The target is YdfG, an NADP-dependent 3-hydroxy acid dehydrogenase from an unclassified member of the Muribaculaceae, and the sequence used here may be just one domain of it. The binding site takes in a helix near the N-terminus, together with a strand and loop near the C-terminus. The binder is a nanobody. All structures and binding outcomes here come from prediction, and none has been measured experimentally.

Target sequence: MNILIIGATSGIGHCLWKYYVAKDHNVIVTGRRKELLENMAKNFPEHTHAILCDISHTKLLDNALASIIHKYGQIDLAIVCAGIGELNPNLDVETELSTLSVNVMGWANAVASIYRVFERQKSGHLVTVTSVQPSAIAY

Starting nanobody: QVQLQESGGGLVQAGGSLRLSCAASGNTISGYWVGWYRQAPGKEREFVAGIIGSSTDYADSVKGRFTISRDNAKNTVYLQMNSLKPEDTAVYYCAALNLRSLRFYWGQGTQVTVSS

Predicted complex (target, then binder):
Amino acid sequence: MNILIIGATSGIGHCLWKYYVAKDHNVIVTGRRKELLENMAKNFPEHTHAILCDISHTKLLDNALASIIHKYGQIDLAIVCAGIGELNPNLDVETELSTLSVNVMGWANAVASIYRVFERQKSGHLVTVTSVQPSAIAY
Amino acid sequence: QVQLQESGGGLVQAGGSLRLSCAASGNTISGYWVGWYRQAPGKEREFVAGIIGSSTDYADSVKGRFTISRDNAKNTVYLQMNSLKPEDTAVYYCAALNLRSLRFYWGQGTQVTVSS
């Protein structure tokens, strides 16, 4: 599989990266911390593909996704690991917006851009893995 | 379906130790990712530690003080917490991800209070 992990440099994203590379999947890791991404790619060079990208910038993310599709053909699984904040459709919006403000735009941007890729592919799983309610979308 | 039950929380003095347990029922979790999160009042829930197979990861704030481990025979995951600080005061939640179905499960939480 070609697996995109956003937020792969720490937490559950880092755990999942190690798991999927050990099973010989192609894992694309994105983030803003160049040194951490480069170290991950050094540790598993055959299966780790690092892309430096600030997901809060729609054009940069769309360009990164386009380059992934050009190189690998498609994305089979995308895992979006939220930063400090969390997003859940069933939460009290006013209270939760104050706790999600740091990463809300980046998360929403990533979900929307990945959803458009999967809509065009007519395939793929999008999983959000956060501290509240992860969700999966399959086509 | 998996149900997760945390235990082992309580009140402890700074510098002390606690061992949290996350017991799973409904299915075996030996092939799952299992993690601990914590949430202090008024703060966001944050990652503490995770385990998949024998591979472990920790938040920087707990590295060297906390150890996650797994006992598959008991279908249980542990968090050994040493050198506790008042900043470690939170409700601790166990979480599990089925890596095949991508289903995610939360426990109910257990309170840890570290007094100075």

Residues are numbered sequentially along each chain, with no antibody numbering scheme. In the starting model, the nanobody's CDR1 and CDR2 lie against the target helix from Ile12 to Tyr19. CDR3 reaches both this helix and the target's Val127, Val129 and Pro134, while framework residues add contacts around the target's Ser131. Each variant is made from the working design, the best one so far, and compared with it.

The first variant is G50K/I52L, both in CDR2. The binder's Gly50 only grazes the target's Cys15, and Ile52 rests against the target's Tyr19. The variant ranks far worse and cannot be placed on the target reliably. A long, charged lysine may not fit where there was no side chain, though the reshaping at position 52 could also be responsible.

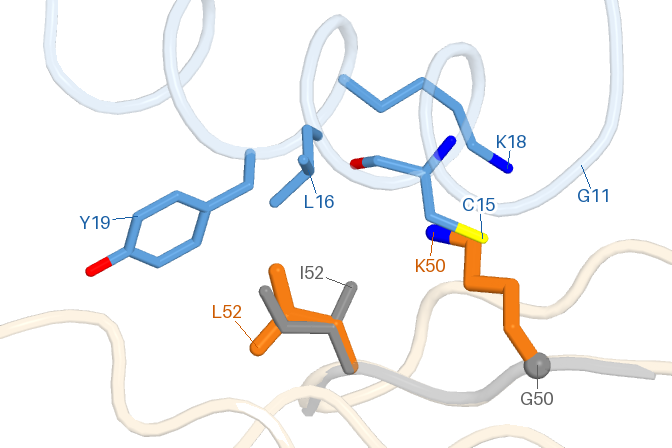
G50K/I52L laid onto the earlier design's pose near the target's Cys15 and Tyr19, with old side chains in gray, new ones in orange and target residues in blue. In every panel, a dashed line is a polar contact in that particular model; only those that persist from model to model count as bonds in the text.

S55F replaces a CDR2 serine that hydrogen-bonds to the target's Lys18. Computed binding is essentially unchanged, and the substitution is not kept. Phe55 lies against the target's Tyr19 and Ala22, but the hydrogen bond is gone and the binder's Leu97 loses its contact with the target's Leu16. The gains and losses plausibly cancel.

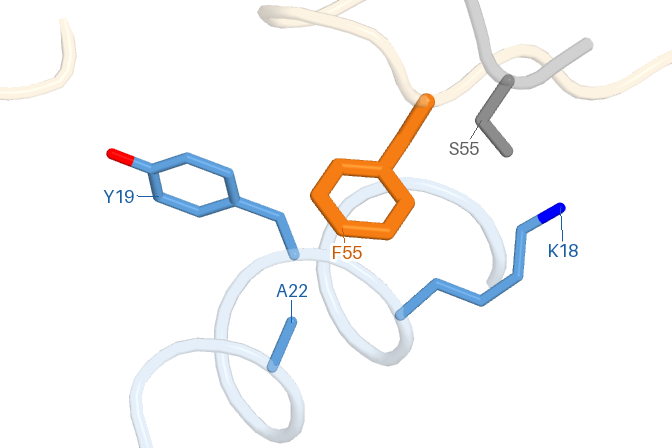
S55F beside the target's Lys18, Tyr19 and Ala22.

In T56N/F104Y, the CDR2 threonine being replaced hydrogen-bonds through its backbone to the target's Lys18, and the CDR3 phenylalanine sits on the target's Val129 and Pro134. This variant is expected to be a much weaker binder, and its position on the target is uncertain. Tyrosine may bring a hydroxyl into a nonpolar patch, or asparagine may alter the CDR2 backbone.

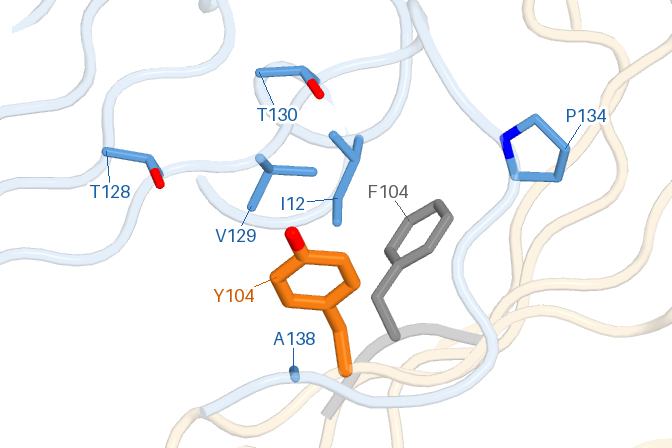
F104Y near the target's Ile12, Val129 and Pro134.

S55G/T56S/F104Y changes two binder residues that hydrogen-bond to the target's Lys18, along with the ring that covers Val129 and Pro134. Computed binding goes down sharply, with no dependable pose. F104Y is shared with the previous variant, which makes it a suspect, but glycine and serine could also loosen CDR2.

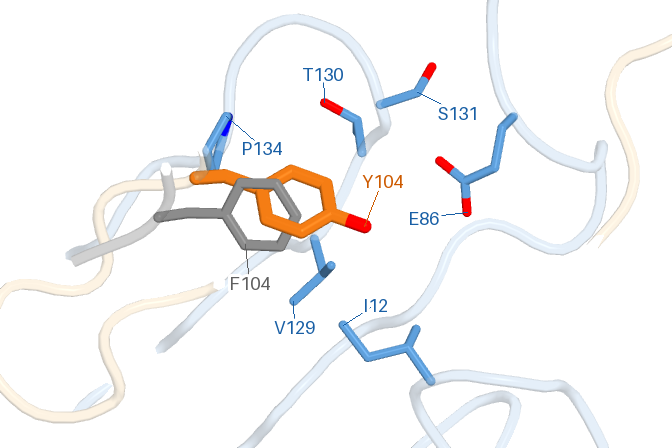
F104Y among the target's Ile12, Val129, Ser131 and Pro134.

G50A/I52F enlarges the glycine at the edge of the target's Cys15 and the isoleucine against its Tyr19. It ranks far worse, and no clear binding mode emerges. Both substitutions add bulk facing the helix, so crowding is a reasonable guess, without evidence for which one causes it.

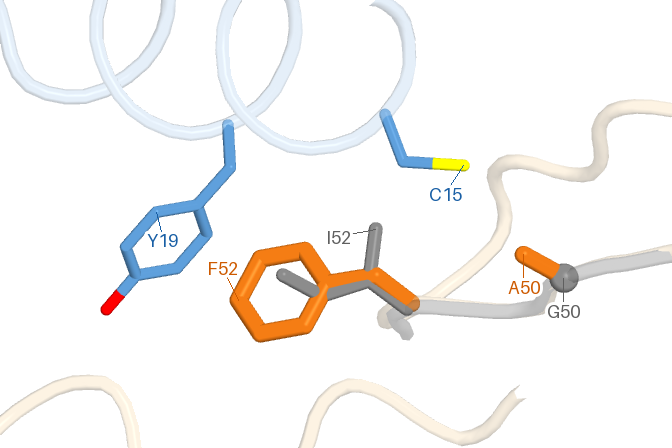
G50A/I52F laid onto the earlier design's pose, beside the target's Cys15 and Tyr19.

G50L/D57E pairs another substitution of the glycine near Cys15 with one at the binder's Asp57. This aspartate lies against the target's His14 and Cys15, hydrogen-bonds to His14 and the Cys15 backbone, and forms a salt bridge with Lys18. The result is expected to be a far weaker binder, with an unresolved pose. Glutamate preserves the charge, so leucine is the more drastic change, though this variant alone cannot separate them.

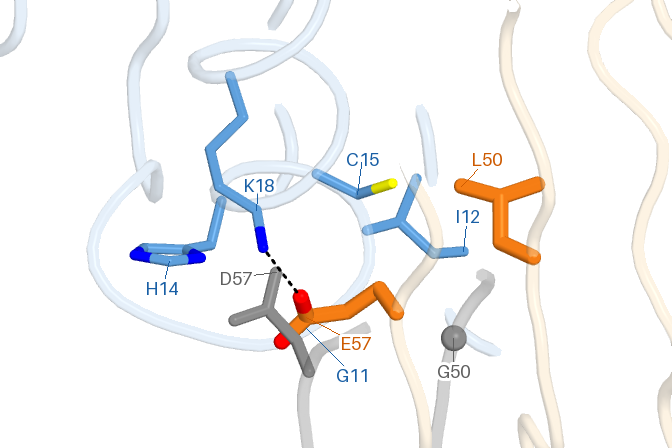
G50L/D57E near the target's Gly11, His14, Cys15 and Lys18.

With G50A/F104L, the glycine beside the target's Cys15 gains a methyl group, and the ring on its Val129 and Pro134 becomes a branched aliphatic side chain. Computed binding goes down steeply, and the model offers no trustworthy contacts. Leucine may cover the patch less well than a flat ring, or even alanine may be too large at position 50.

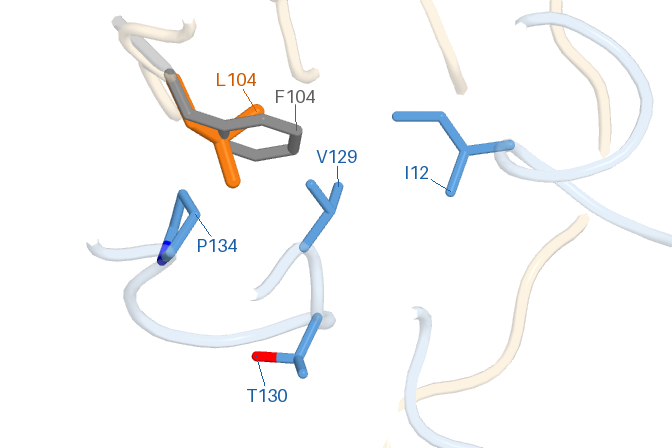
F104L laid onto the earlier design's pose, near the target's Ile12, Val129 and Pro134.

G50S/I52F/F104Y alters the binder residues next to the target's Cys15, Tyr19 and Val129/Pro134 patch, respectively. The variant ranks far worse and has no settled placement. The crowding and misplaced hydroxyl suggested above could both apply, but the three substitutions cannot be disentangled.

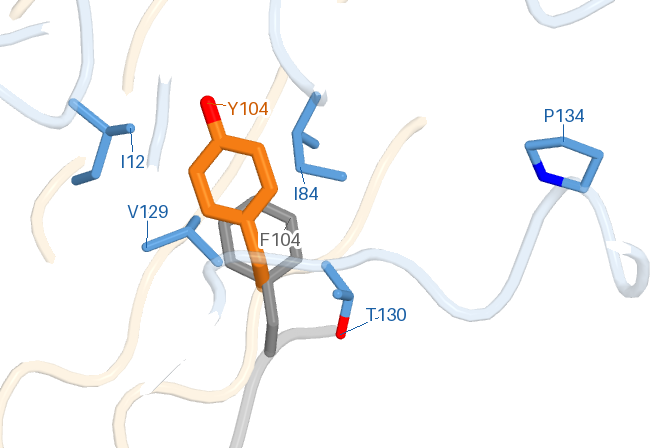
F104Y with the target's Ile12, Ile84, Val129 and Pro134.

D57E on its own lengthens the acidic side chain that engages the target's His14, Cys15 and Lys18. Computed binding goes up, and this becomes the working design. Glu57 keeps the His14 hydrogen bond, the contacts with His14 and Cys15 and the Lys18 salt bridge, but gives up the bond to the Cys15 backbone. The extra methylene may let the carboxylate meet its partners more comfortably, although the contacts show no obvious gain. The result also points to G50L as the cause of the drop with G50L/D57E.

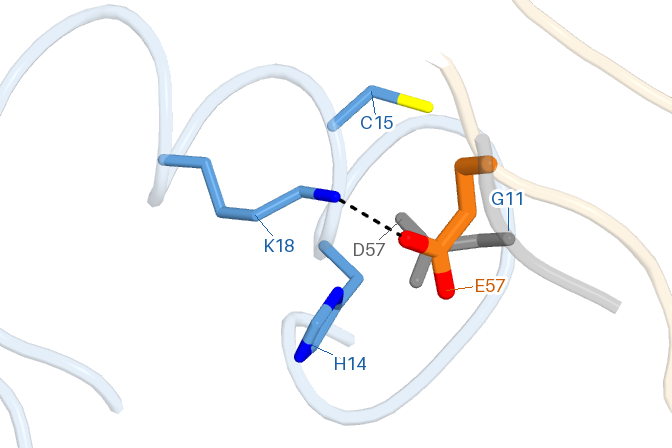
D57E beside the target's Gly11, His14, Cys15 and Lys18.

W33F/S55F/L99M makes a substitution in each CDR. The binder's Trp33 sits on the target's Ile12 and Cys15, Ser55 now only brushes Lys18, and Leu99 leans on Tyr19. The variant is expected to be a stronger binder, and all three substitutions are carried forward.

Phe33 keeps the tryptophan's contacts and adds the target's Leu16, Phe55 covers Lys18, Tyr19 and Ala22, and Met99 extends across Leu16, Tyr19 and Tyr20. Elsewhere, the binder's Phe47 picks up Ile12 and Glu57 picks up Gly11, while Leu97 slips away from Leu16. Broader nonpolar coverage of the helix is the likely benefit. No single substitution can be credited, and S55F alone made no difference in the starting design.

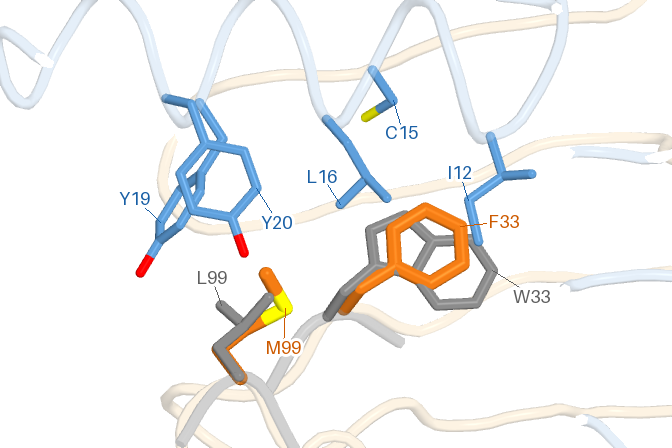
W33F and L99M against the target's Ile12, Cys15, Leu16, Tyr19 and Tyr20.

F33Y adds a hydroxyl to the binder ring that rests on the target's Ile12, Cys15 and Leu16. It ranks worse, so Phe33 stays. Tyr33 touches the same residues, but the binder's Phe47 loses Ile12. The hydroxyl gains no hydrogen bond to the target and may be awkward to accommodate on this nonpolar face.

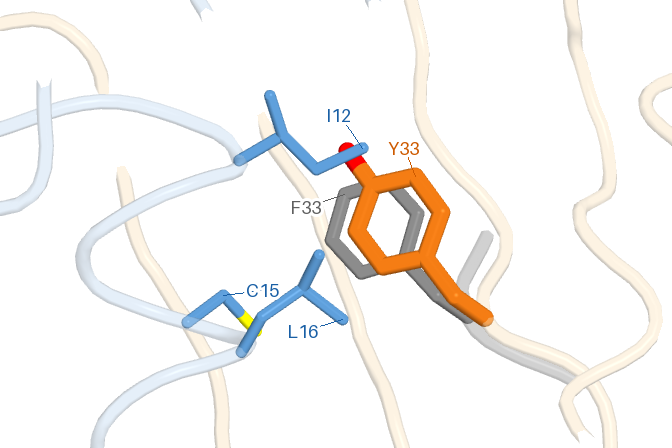
F33Y against the target's Ile12, Cys15 and Leu16.

F55S/E57D returns two CDR2 positions to their starting residues. Phe55 spans the target's Lys18, Tyr19 and Ala22, while Glu57 contacts Gly11, His14 and Cys15 and pairs with Lys18. Computed binding goes down by a large margin.

Ser55 hardly reaches Lys18, and Asp57 holds on to His14 and Cys15 but lacks the salt bridge and the Gly11 contact. The binder's Phe33 and Phe47 also lose Leu16 and Ile12, respectively. Aspartate did reach Lys18 in the starting design, so the longer side chains may matter more in the way the binder now sits against the helix.

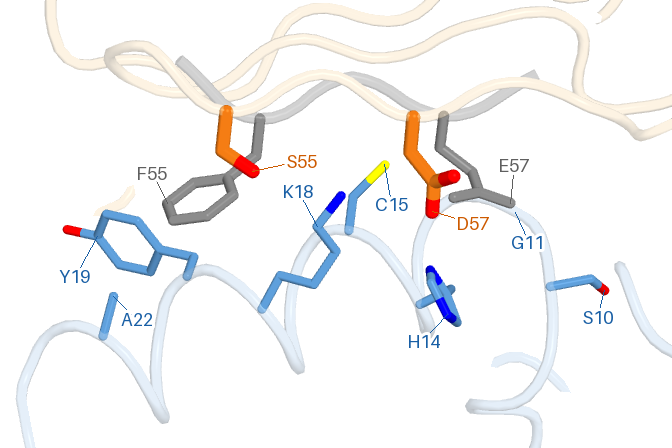
F55S/E57D along the target's His14, Cys15, Lys18, Tyr19 and Ala22.

I52F/E57D/L97K changes the isoleucine on the target's Tyr19, the glutamate paired with its Lys18, and a CDR3 leucine that lightly touches its Leu16. A much weaker binder is expected, and the complex is too uncertain to read contacts from. Extra bulk at 52, shorter reach at 57 and a charge beside a nonpolar surface at 97 are all possible causes.

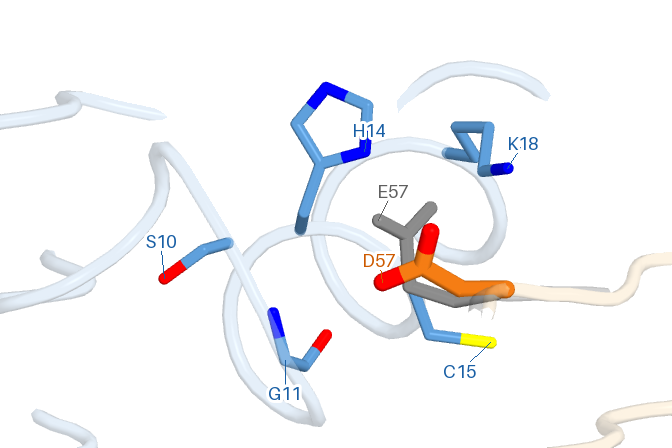
E57D laid onto the earlier design's pose, near the target's His14, Cys15 and Lys18.

Y32W/G53D replaces a CDR1 tyrosine and a CDR2 glycine, neither of which touches the target consistently. The variant ranks better and becomes the working design. Asp53 now lies against the target's Tyr19, while Trp32 still makes no lasting contact. The added contact may help, or either substitution may steady its loop, but neither is tested separately.

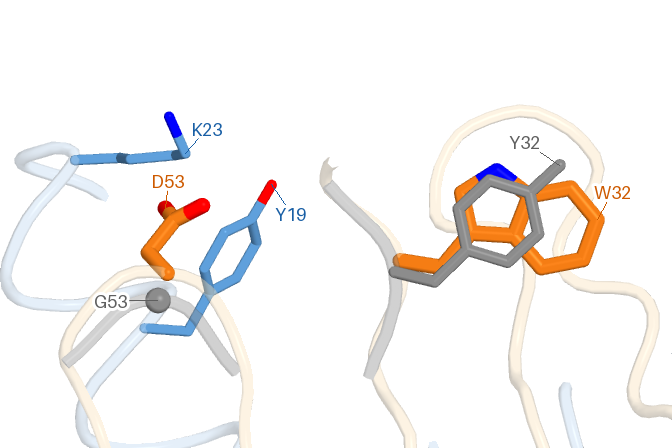
Y32W/G53D with the target's Tyr19 and Lys23.

In F33L/L97F/S101D, the outgoing Phe33 rests on the target's Ile12 and Cys15, Leu97 skims Ile12 and Leu16, and Ser101 has no regular partner on the target. Computed binding goes down heavily. Leu33 touches Ile12, Cys15 and Leu16, Phe97 reaches Val127, and Asp101 stays clear of the target. These contacts do not explain the drop, and they show that touching more residues need not improve a prediction.

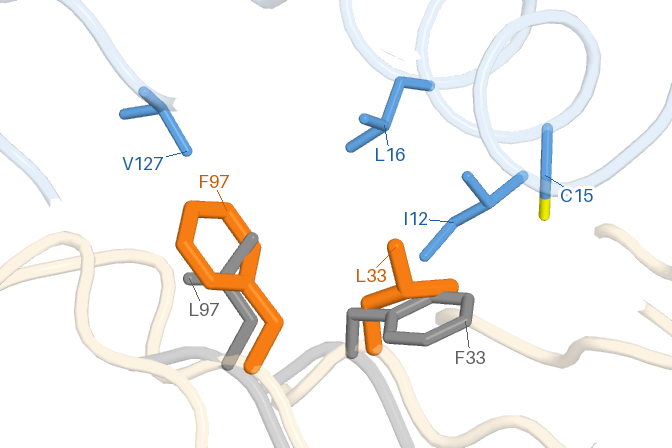
F33L and L97F near the target's Ile12, Cys15, Leu16 and Val127.

The best design overall carries Y32W/W33F/G53D/S55F/D57E/L99M. It ranks far better than the starting nanobody, and its interface is predicted with moderate confidence.

Final nanobody: QVQLQESGGGLVQAGGSLRLSCAASGNTISGWFVGWYRQAPGKEREFVAGIIDSFTEYADSVKGRFTISRDNAKNTVYLQMNSLKPEDTAVYYCAALNMRSLRFYWGQGTQVTVSS

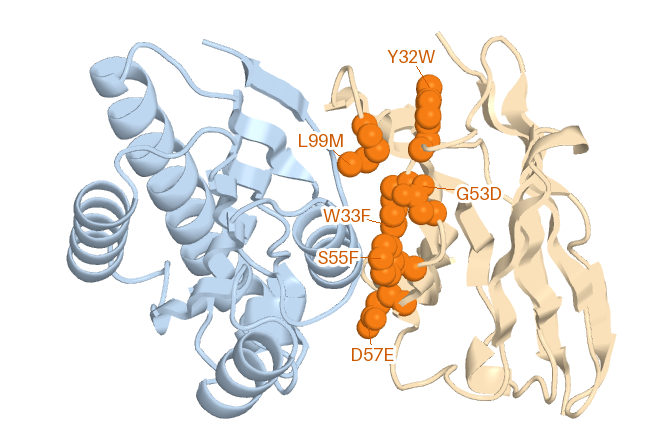
The final complex, with the target in pale blue, the binder in pale orange and side chains that differ from the start as orange spheres.

The predictions favor a binder that covers the nonpolar face of the target's helix and places an acid at its polar edge. On the binder, that means Phe33 against Ile12 and Cys15, flexible Met99 across Leu16, Tyr19 and Tyr20, and Ile52, Asp53 and Phe55 gathered around Tyr19. Glutamate is preferred to aspartate at 57, where it lies along His14 and Cys15 and pairs with the target's Lys18, which the Thr56 backbone also holds. On the strand and loop, the binder's Leu102 meets His125 and Val127, Phe104 bridges Ile12, Val129 and Pro134, and Trp106 adds to the cover of Pro134.

The predictions argue against a hydroxyl on the ring at 33 and against shortening 55 and 57 together. They also favor keeping Gly50, Ile52 and Phe104. Every variant that alters one of these ranks far worse, although always alongside other substitutions, and the evidence is clearest against leucine at 50.